The starting design is a 64-residue minibinder that lays two helices against the strands and loops of its target, a DUF3168 domain-containing protein from Hyphomicrobiales. None of these binders was made or assayed, so all structures and binding effects are predictions.

Target sequence: MASAGFALQKALFSKLTADAGVTAVLGGARIYDDVPNRAEFPYLTFGQTTERDWSTGSEPGHEHIFTLHVWSRARGRKEADDVMSATAAALHDQALTLDGHRLVNLRHEFSDARREPDGETYHGVARYRAITEPL

Starting design: VSDDDDDRENRRYRDALKKILRALSRVDREVARAFDDIFRSYGRVNEESFEVILAELVLLLAAR

Predicted structure:
């Protein structure tokens, strides 16, 4: 049985790569766990995930706090913001199919974009919270 | 002081709210979402806030 965290990431990847809004703003299915050499901008990466117990005395469960990261080289922050907005539309309050687990709730919590020290890259960070329970 | 007893009691209130959220998520995702927002607006749950949260849930259900 896949861990709750792995089941969630696999479901997120499948959802985002299949979403027309997300792939349109990215210019393709540019969503990575491990970024390829010479990846074309913009692209989305999975960030850190904190997995915490969300069980009751009788029911197992997990809370996941995770981030998705946008990398953009457009002039200004609009492209990164558009990717984060499309990503939130695809994920916030939406259903996901997890292998061996059920999604109780999935919420977008926070987004921010900043220019990187190289002066050429905008980096967007979007934080999400999910609650899952095993089947 | 009986901090351990208070923590145990408050955990039982939180557990009940978690069970309610799970049940709502199986039958009405919009209600579950609204309830989760209410639940999360309380950082810690004690007897008083538990009762308020339940009253808010009743009003949420009645408005639908």
């Amino acid at each position: 049985m896949a861990s709750a965290g792995f089941a969630l990431q696999k479901a997120l990847f499948s959802k985002l790569t299949a979403d027309a809004g997300v792939t349109a703003v990215l210019g393709g299915a540019r969503i990575y766990d491990d970024v390829p050499n010479r990846a074309e901008f913009p692209y989305l990466t999975f960030g850190q995930t904190t997995e915490r117990d969300w069980s009751t005395g009788s029911e197992p469960g997990h809370e996941h706090i995770f981030t998705l990261h946008v990398w953009s080289r457009a002039r200004g922050r609009k492209e990164a913001d558009d990717v984060m907005s499309a990503t939130a539309a695809a994920l916030h309050d939406q259903a996901l199919t997890l292998d061996g687990h059920r999604l109780v709730n999935l919420r977008h919590e926070f987004s921010d974009a900043r220019r990187e020290p190289d002066g050429e890259t905008y980096h967007g960070v979007a934080r999400y919270r999910a609650i899952t329970e095993p089947l | 002081v009986s901090d351990d007893d208070d923590d145990r009691e408050n955990r039982r209130y939180r557990d009940a709210l978690k069970k309610i959220l799970r049940a709502l998520s199986r039958v009405d995702r919009e209600v579950a979402r609204a309830f989760d927002d209410i639940f999360r607006s309380y950082g810690r749950v004690n007897e008083e806030s538990f009762e308020v949260i339940l009253a808010e849930l009743v009003l949420l259900l009645a408005a639908r």

On binder helix 1, D15, K18 and K19 follow the target loop from W54 to E59, while L21, R22 and S25 gather around target V104. On binder helix 2, R33, D36, D37 and R40 form salt bridges with the target. Each trial alters the parent sequence, meaning the best binder so far.

## Trial 1: R40D

Binder R40 pairs with target E109 but rests against the like-charged target R129. Reversing its charge is predicted to be tolerated, without displacing the parent sequence. D40 pairs with target R107 and R129 but sits near target E63 and E109, probably trading one repulsion for another.

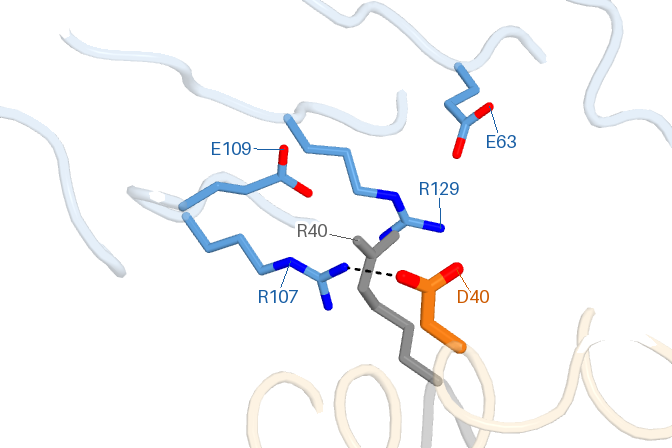
R40D, with the old side chain gray, the new one orange, and target E63, R107, E109 and R129 blue. Here and below, any dashes link polar atoms that lie close in one sampled model; only those that persist from model to model count as bonds in the text.

## Trial 2: D37W

Binder D37 forms a salt bridge with target R107. Tryptophan here is predicted to diminish binding. Its ring lies against that arginine, apparently a poor exchange for the charge pair.

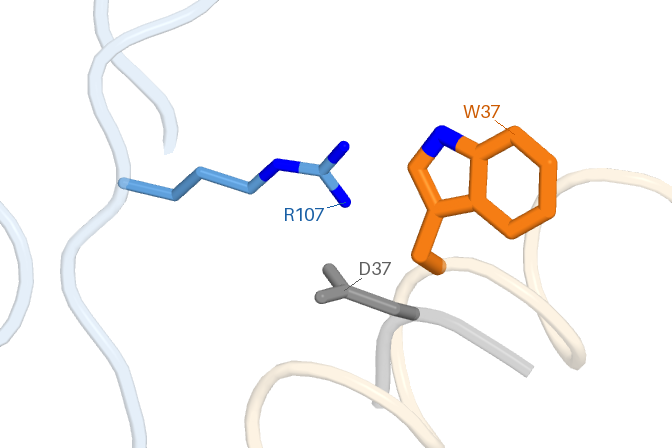
D37W beside target R107.

## Trial 3: R26Y

Binder R26 pairs with target E133, close to the positive target R102. Tyrosine is expected to leave affinity about the same and is not kept. It hydrogen-bonds to both residues, which, with less repulsion, may offset the lost salt bridge.

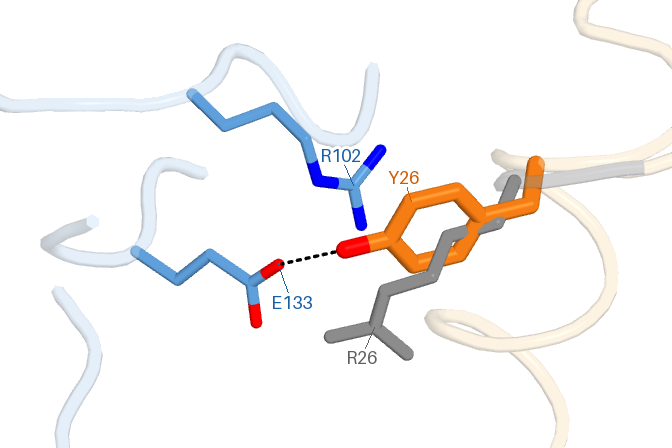
R26Y with target R102 and E133.

## Trial 4: D36L

Binder D36 makes a salt bridge with target R129. Leucine is predicted to be tolerated, and the parent sequence stands. L36 settles against target N105 and I131, and binder F39 meets target W54, so nonpolar contact seems to compensate for the charge pair.

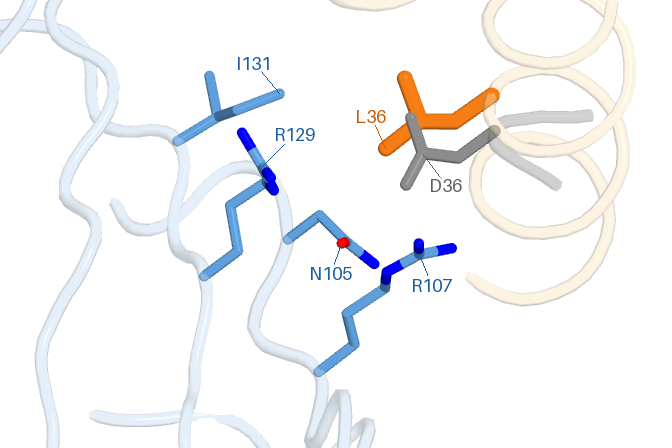
D36L among target N105, R107, R129 and I131.

## Trial 5: S25A

Binder S25 hydrogen-bonds to target R102 and touches target V104. The alanine variant is predicted to bind more weakly. It still touches the valine but has no hydroxyl for the hydrogen bond, a likely cost in this background.

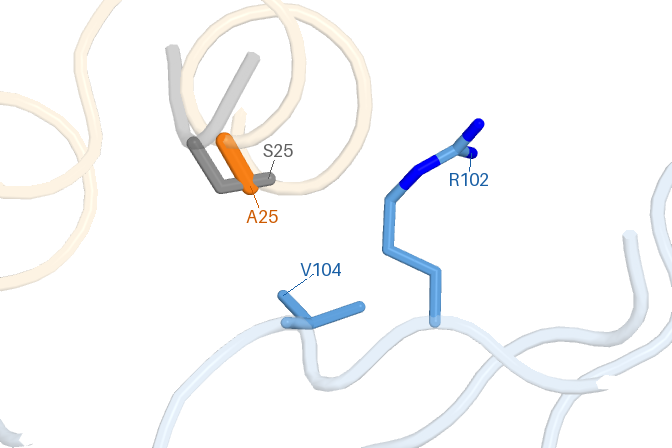
S25A with target R102 and V104.

## Trial 6: S25Y and D37Y

Tyrosines replace binder S25, which contacts target R102 and V104, and binder D37, the partner of target R107. Together they are expected to reduce affinity. The model cannot place this binder reliably. Crowding is plausible, but neither change can be blamed alone.

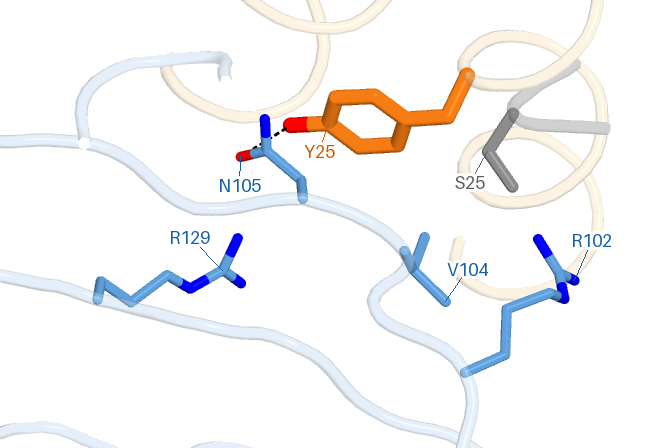
S25Y with target R102, V104, N105 and R129.

## Trial 7: K18A

Binder K18 lies along target W54 and T56 and hydrogen-bonds to the backbone of target S55. Shortening it is predicted to be damaging. A18 retains only the tryptophan contact, suggesting that lysine's length and amino group help hold this loop.

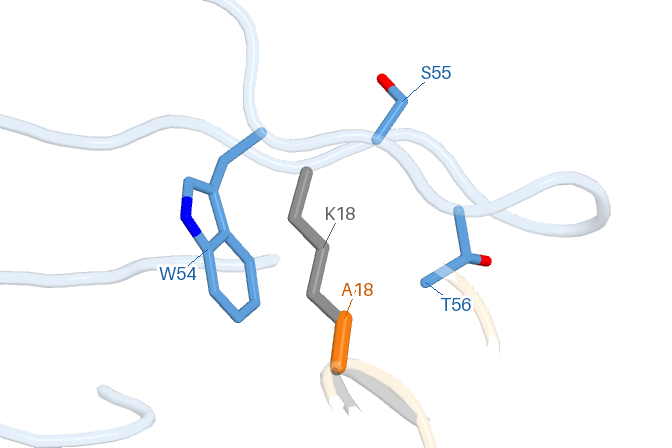
K18A beside target W54, S55 and T56.

## Trial 8: R22V

Binder R22 pairs with target E59 and E133, hydrogen-bonds to the target backbone at W54 and P60, and leans on target W54 and V104. Valine is predicted to diminish binding. No dependable binding arrangement emerges, presumably because a short nonpolar side chain cannot supply those polar links.

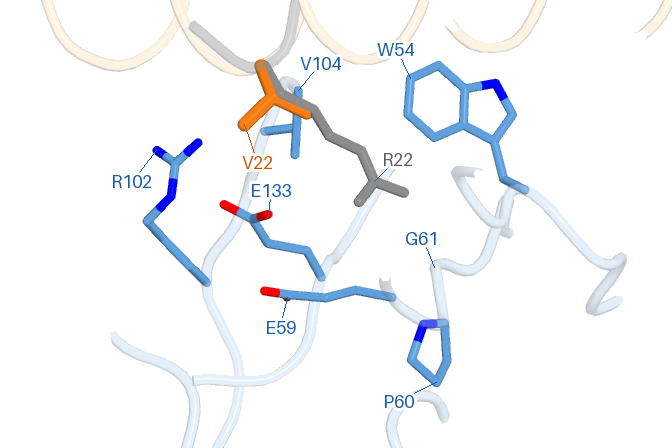
R22V with target W54, E59, P60, G61, R102, V104 and E133.

## Trial 9: K18Y and L21Y

Binder K18 contacts target W54, S55 and T56, and binder L21 sits against target W54 and V104. With tyrosine at both positions, the design is predicted to bind far more weakly. Its placement is uncertain. The rings may not fit around the target tryptophan, though their separate effects are unknown.

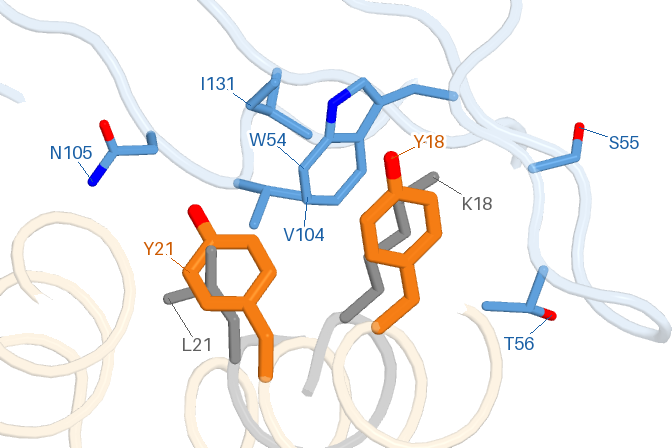
K18Y and L21Y with target W54, S55, T56, V104, N105 and I131.

## Trial 10: R22P

Proline replaces binder R22, the link to target E59, E133 and the loop backbone. This is expected to reduce affinity sharply. The model gives no trustworthy contacts, but proline removes the charge and probably also distorts helix 1.

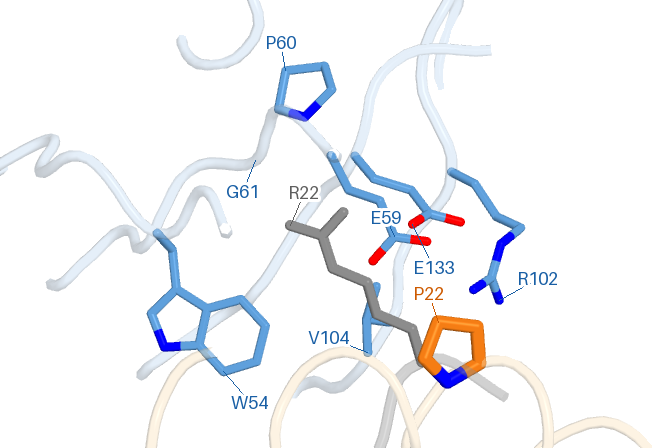
R22P laid onto the parent's pose, with target residues including W54, E59, P60 and E133.

## Trial 11: S25M

Binder S25, tucked against target R102 and V104, becomes methionine. The change is predicted to be very damaging. The binder finds no convincing position, perhaps because the longer side chain does not fit where serine did.

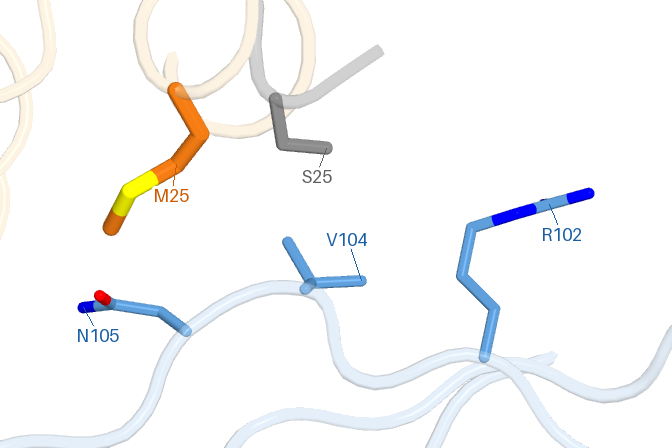
S25M with target R102, V104 and N105.

## Trial 12: R14E

Binder R14, on helix 1, has no lasting contact with the target. Glutamate is predicted to be tolerated, with no gain to carry forward. It also stays clear of the target, which likely explains why the charge matters little.

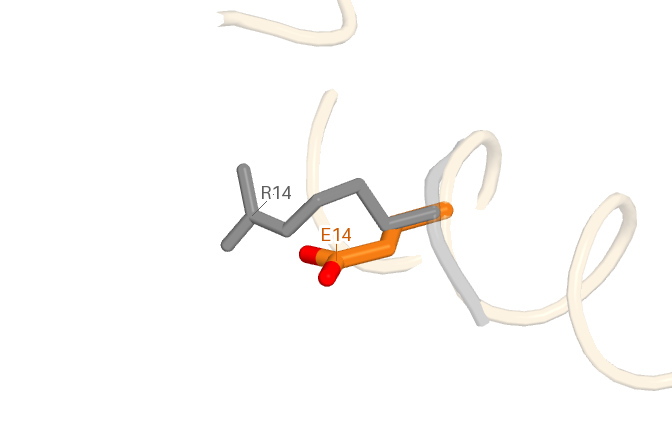
R14E, with no target residue near enough to draw.

## Trial 13: R33N

Binder R33 rests on target D93 and forms a salt bridge with it. Asparagine is predicted to boost binding, and R33N enters the parent sequence. N33 hydrogen-bonds to that aspartate, touches target R107 and bonds to it through the binder backbone. A short, neutral residue may suit a site flanked by opposite charges.

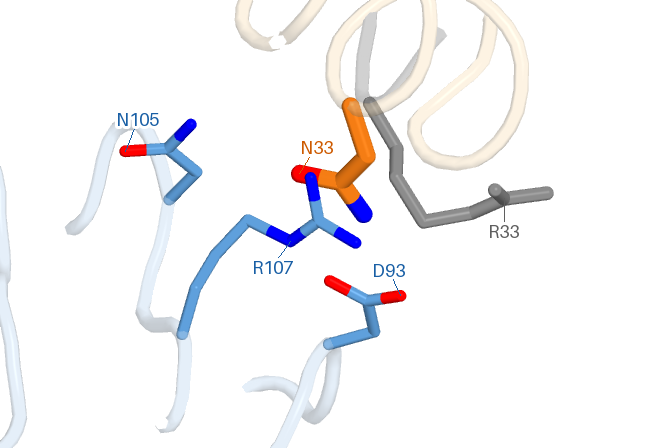
R33N with target D93, N105 and R107.

## Trial 14: R22E

In the new parent sequence, binder R22 still pairs with target E59 and E133. Glutamate here is predicted to diminish binding greatly. No reliable complex is modelled, and repulsion from those two acidic residues is a likely cause.

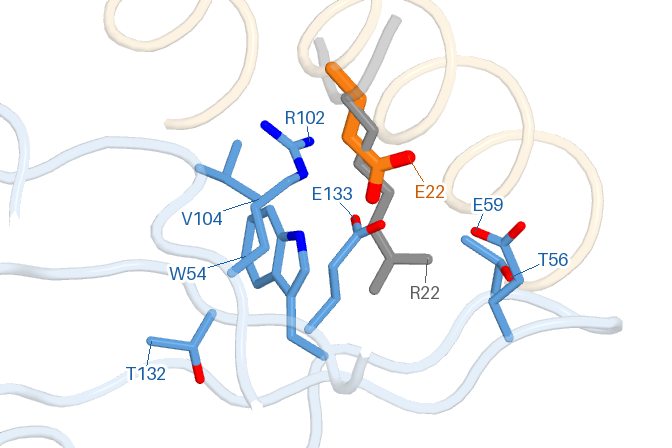
R22E with target W54, T56, E59, R102, V104, T132 and E133.

## Trial 15: D37P

Binder D37, still paired with target R107, becomes proline. This is predicted to be advantageous, so D37P joins R33N in the parent sequence. P37 nestles against the arginine, binder R26 gains a salt bridge to target E59, and binder R29 bonds to the backbone of target L103, although binder L21 leaves target W54. Proline usually disrupts helices, but here it may reseat helix 2 favorably.

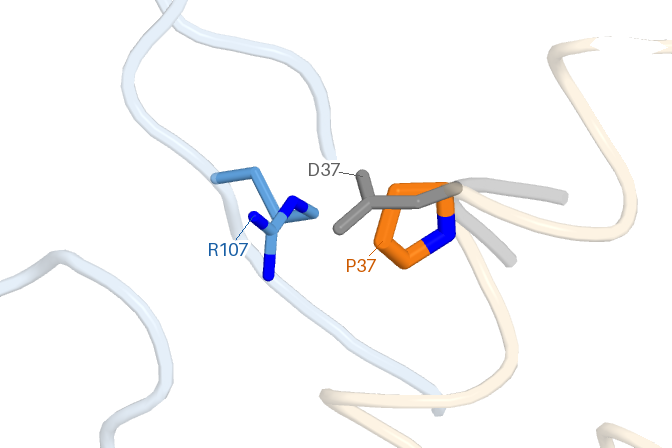
D37P beside target R107.

## Trial 16: S25W and R26H

Binder S25 contacts target R102 and V104, while binder R26 now pairs with target E59 and E133. The double variant is predicted to bind more weakly. W25 spreads over target W54, V104, N105 and I131, but H26 has no stable partner, and binder L21 and R22 lose target V104. Lost salt bridges, added bulk or both could be responsible.

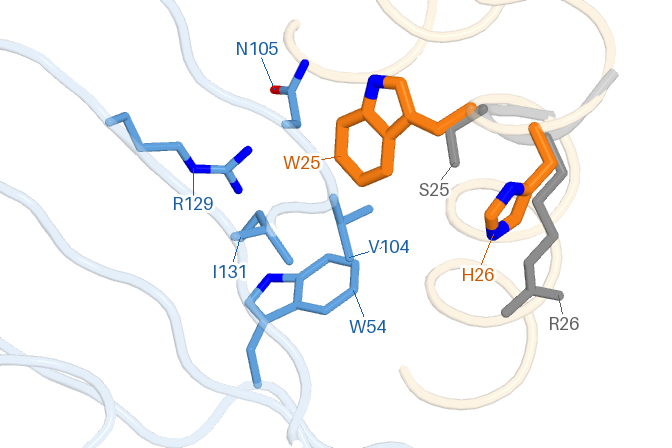
S25W and R26H, with the old binder laid onto the new pose, near target W54, V104, N105, R129 and I131.

## Trial 17: S25E

Glutamate replaces binder S25, the hydrogen-bond partner of target R102. It is expected to reduce affinity severely. The binding geometry is unresolved, but holding a larger, charged group against nonpolar target V104 may cost more than the nearby arginine repays.

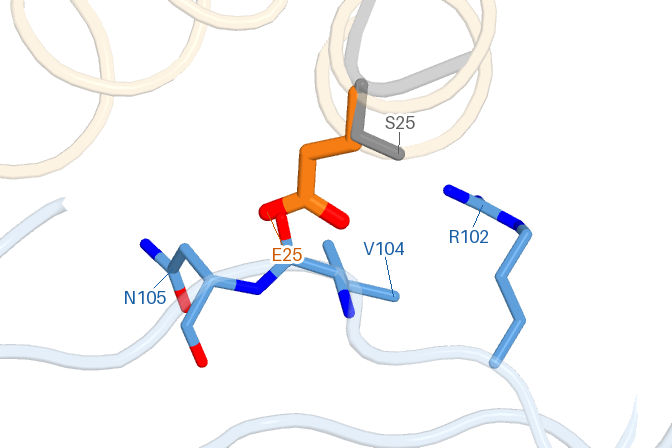
S25E laid onto the parent's pose, with target R102, V104 and N105.

## Trial 18: S25A and D36L

Binder S25 contacts target R102 and V104, and binder D36 now hydrogen-bonds to target N105 as well as pairing with target R129. Changing both is expected to enhance affinity, and both changes are kept. A25 touches target V104, L36 covers target N105 and I131, and binder L21 regains target W54. Binder N33 and R40 also gain links to target N105 and E63, respectively.

Neither change helped alone in the starting design. They may together form a more continuous nonpolar patch, or they may depend on R33N and D37P.

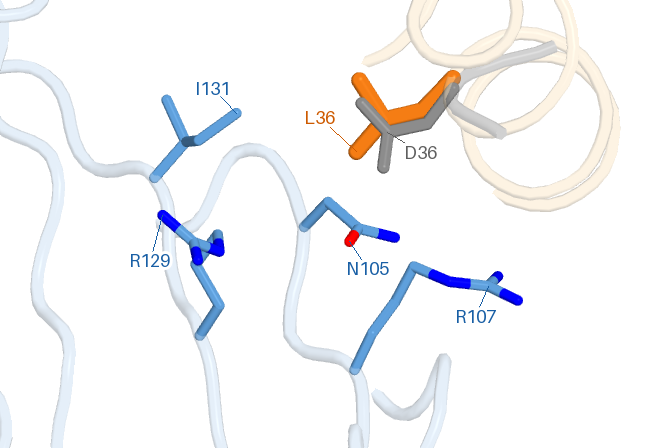
D36L with target N105, R107, R129 and I131.

## The final design

The best design carries S25A, R33N, D36L and D37P. It has a confidently modelled interface and is predicted to bind far more tightly than the start.

Final sequence: VSDDDDDRENRRYRDALKKILRALARVDREVANAFLPIFRSYGRVNEESFEVILAELVLLLAAR

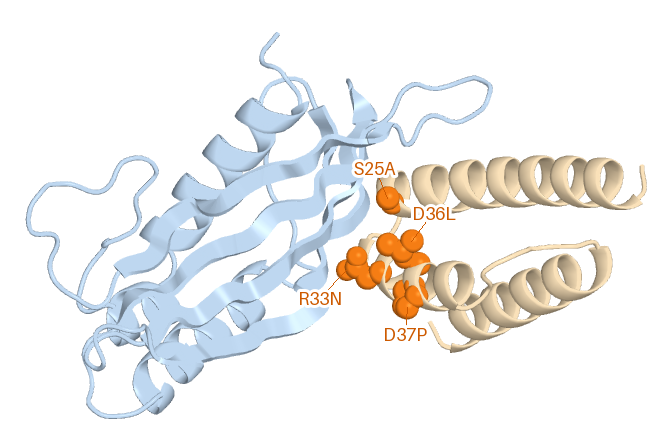
The final complex, with the target pale blue, the binder pale orange and the changed side chains as orange spheres.

## What this target wants

On binder helix 1, the predictions favor arginine at 22 to reach target E59, E133 and the loop backbone, and lysine at 18 along target W54 and T56. Leucine at 21 fits against target W54 and V104, though it was never varied alone. Position 25 is best kept small: serine in the starting context, alanine in the final one.

On binder helix 2, they favor neutral, polar asparagine at 33 beside target D93, compact proline at 37 against target R107, and, together with alanine at 25, leucine at 36 over target N105 and I131. Binder positions 14, 26 and 40 each tolerate the one change tried there alone.

The predictions argue against replacing binder R22, shortening binder K18, placing tyrosines at both 18 and 21, putting large or acidic residues at 25, or putting a bulky aromatic at 37.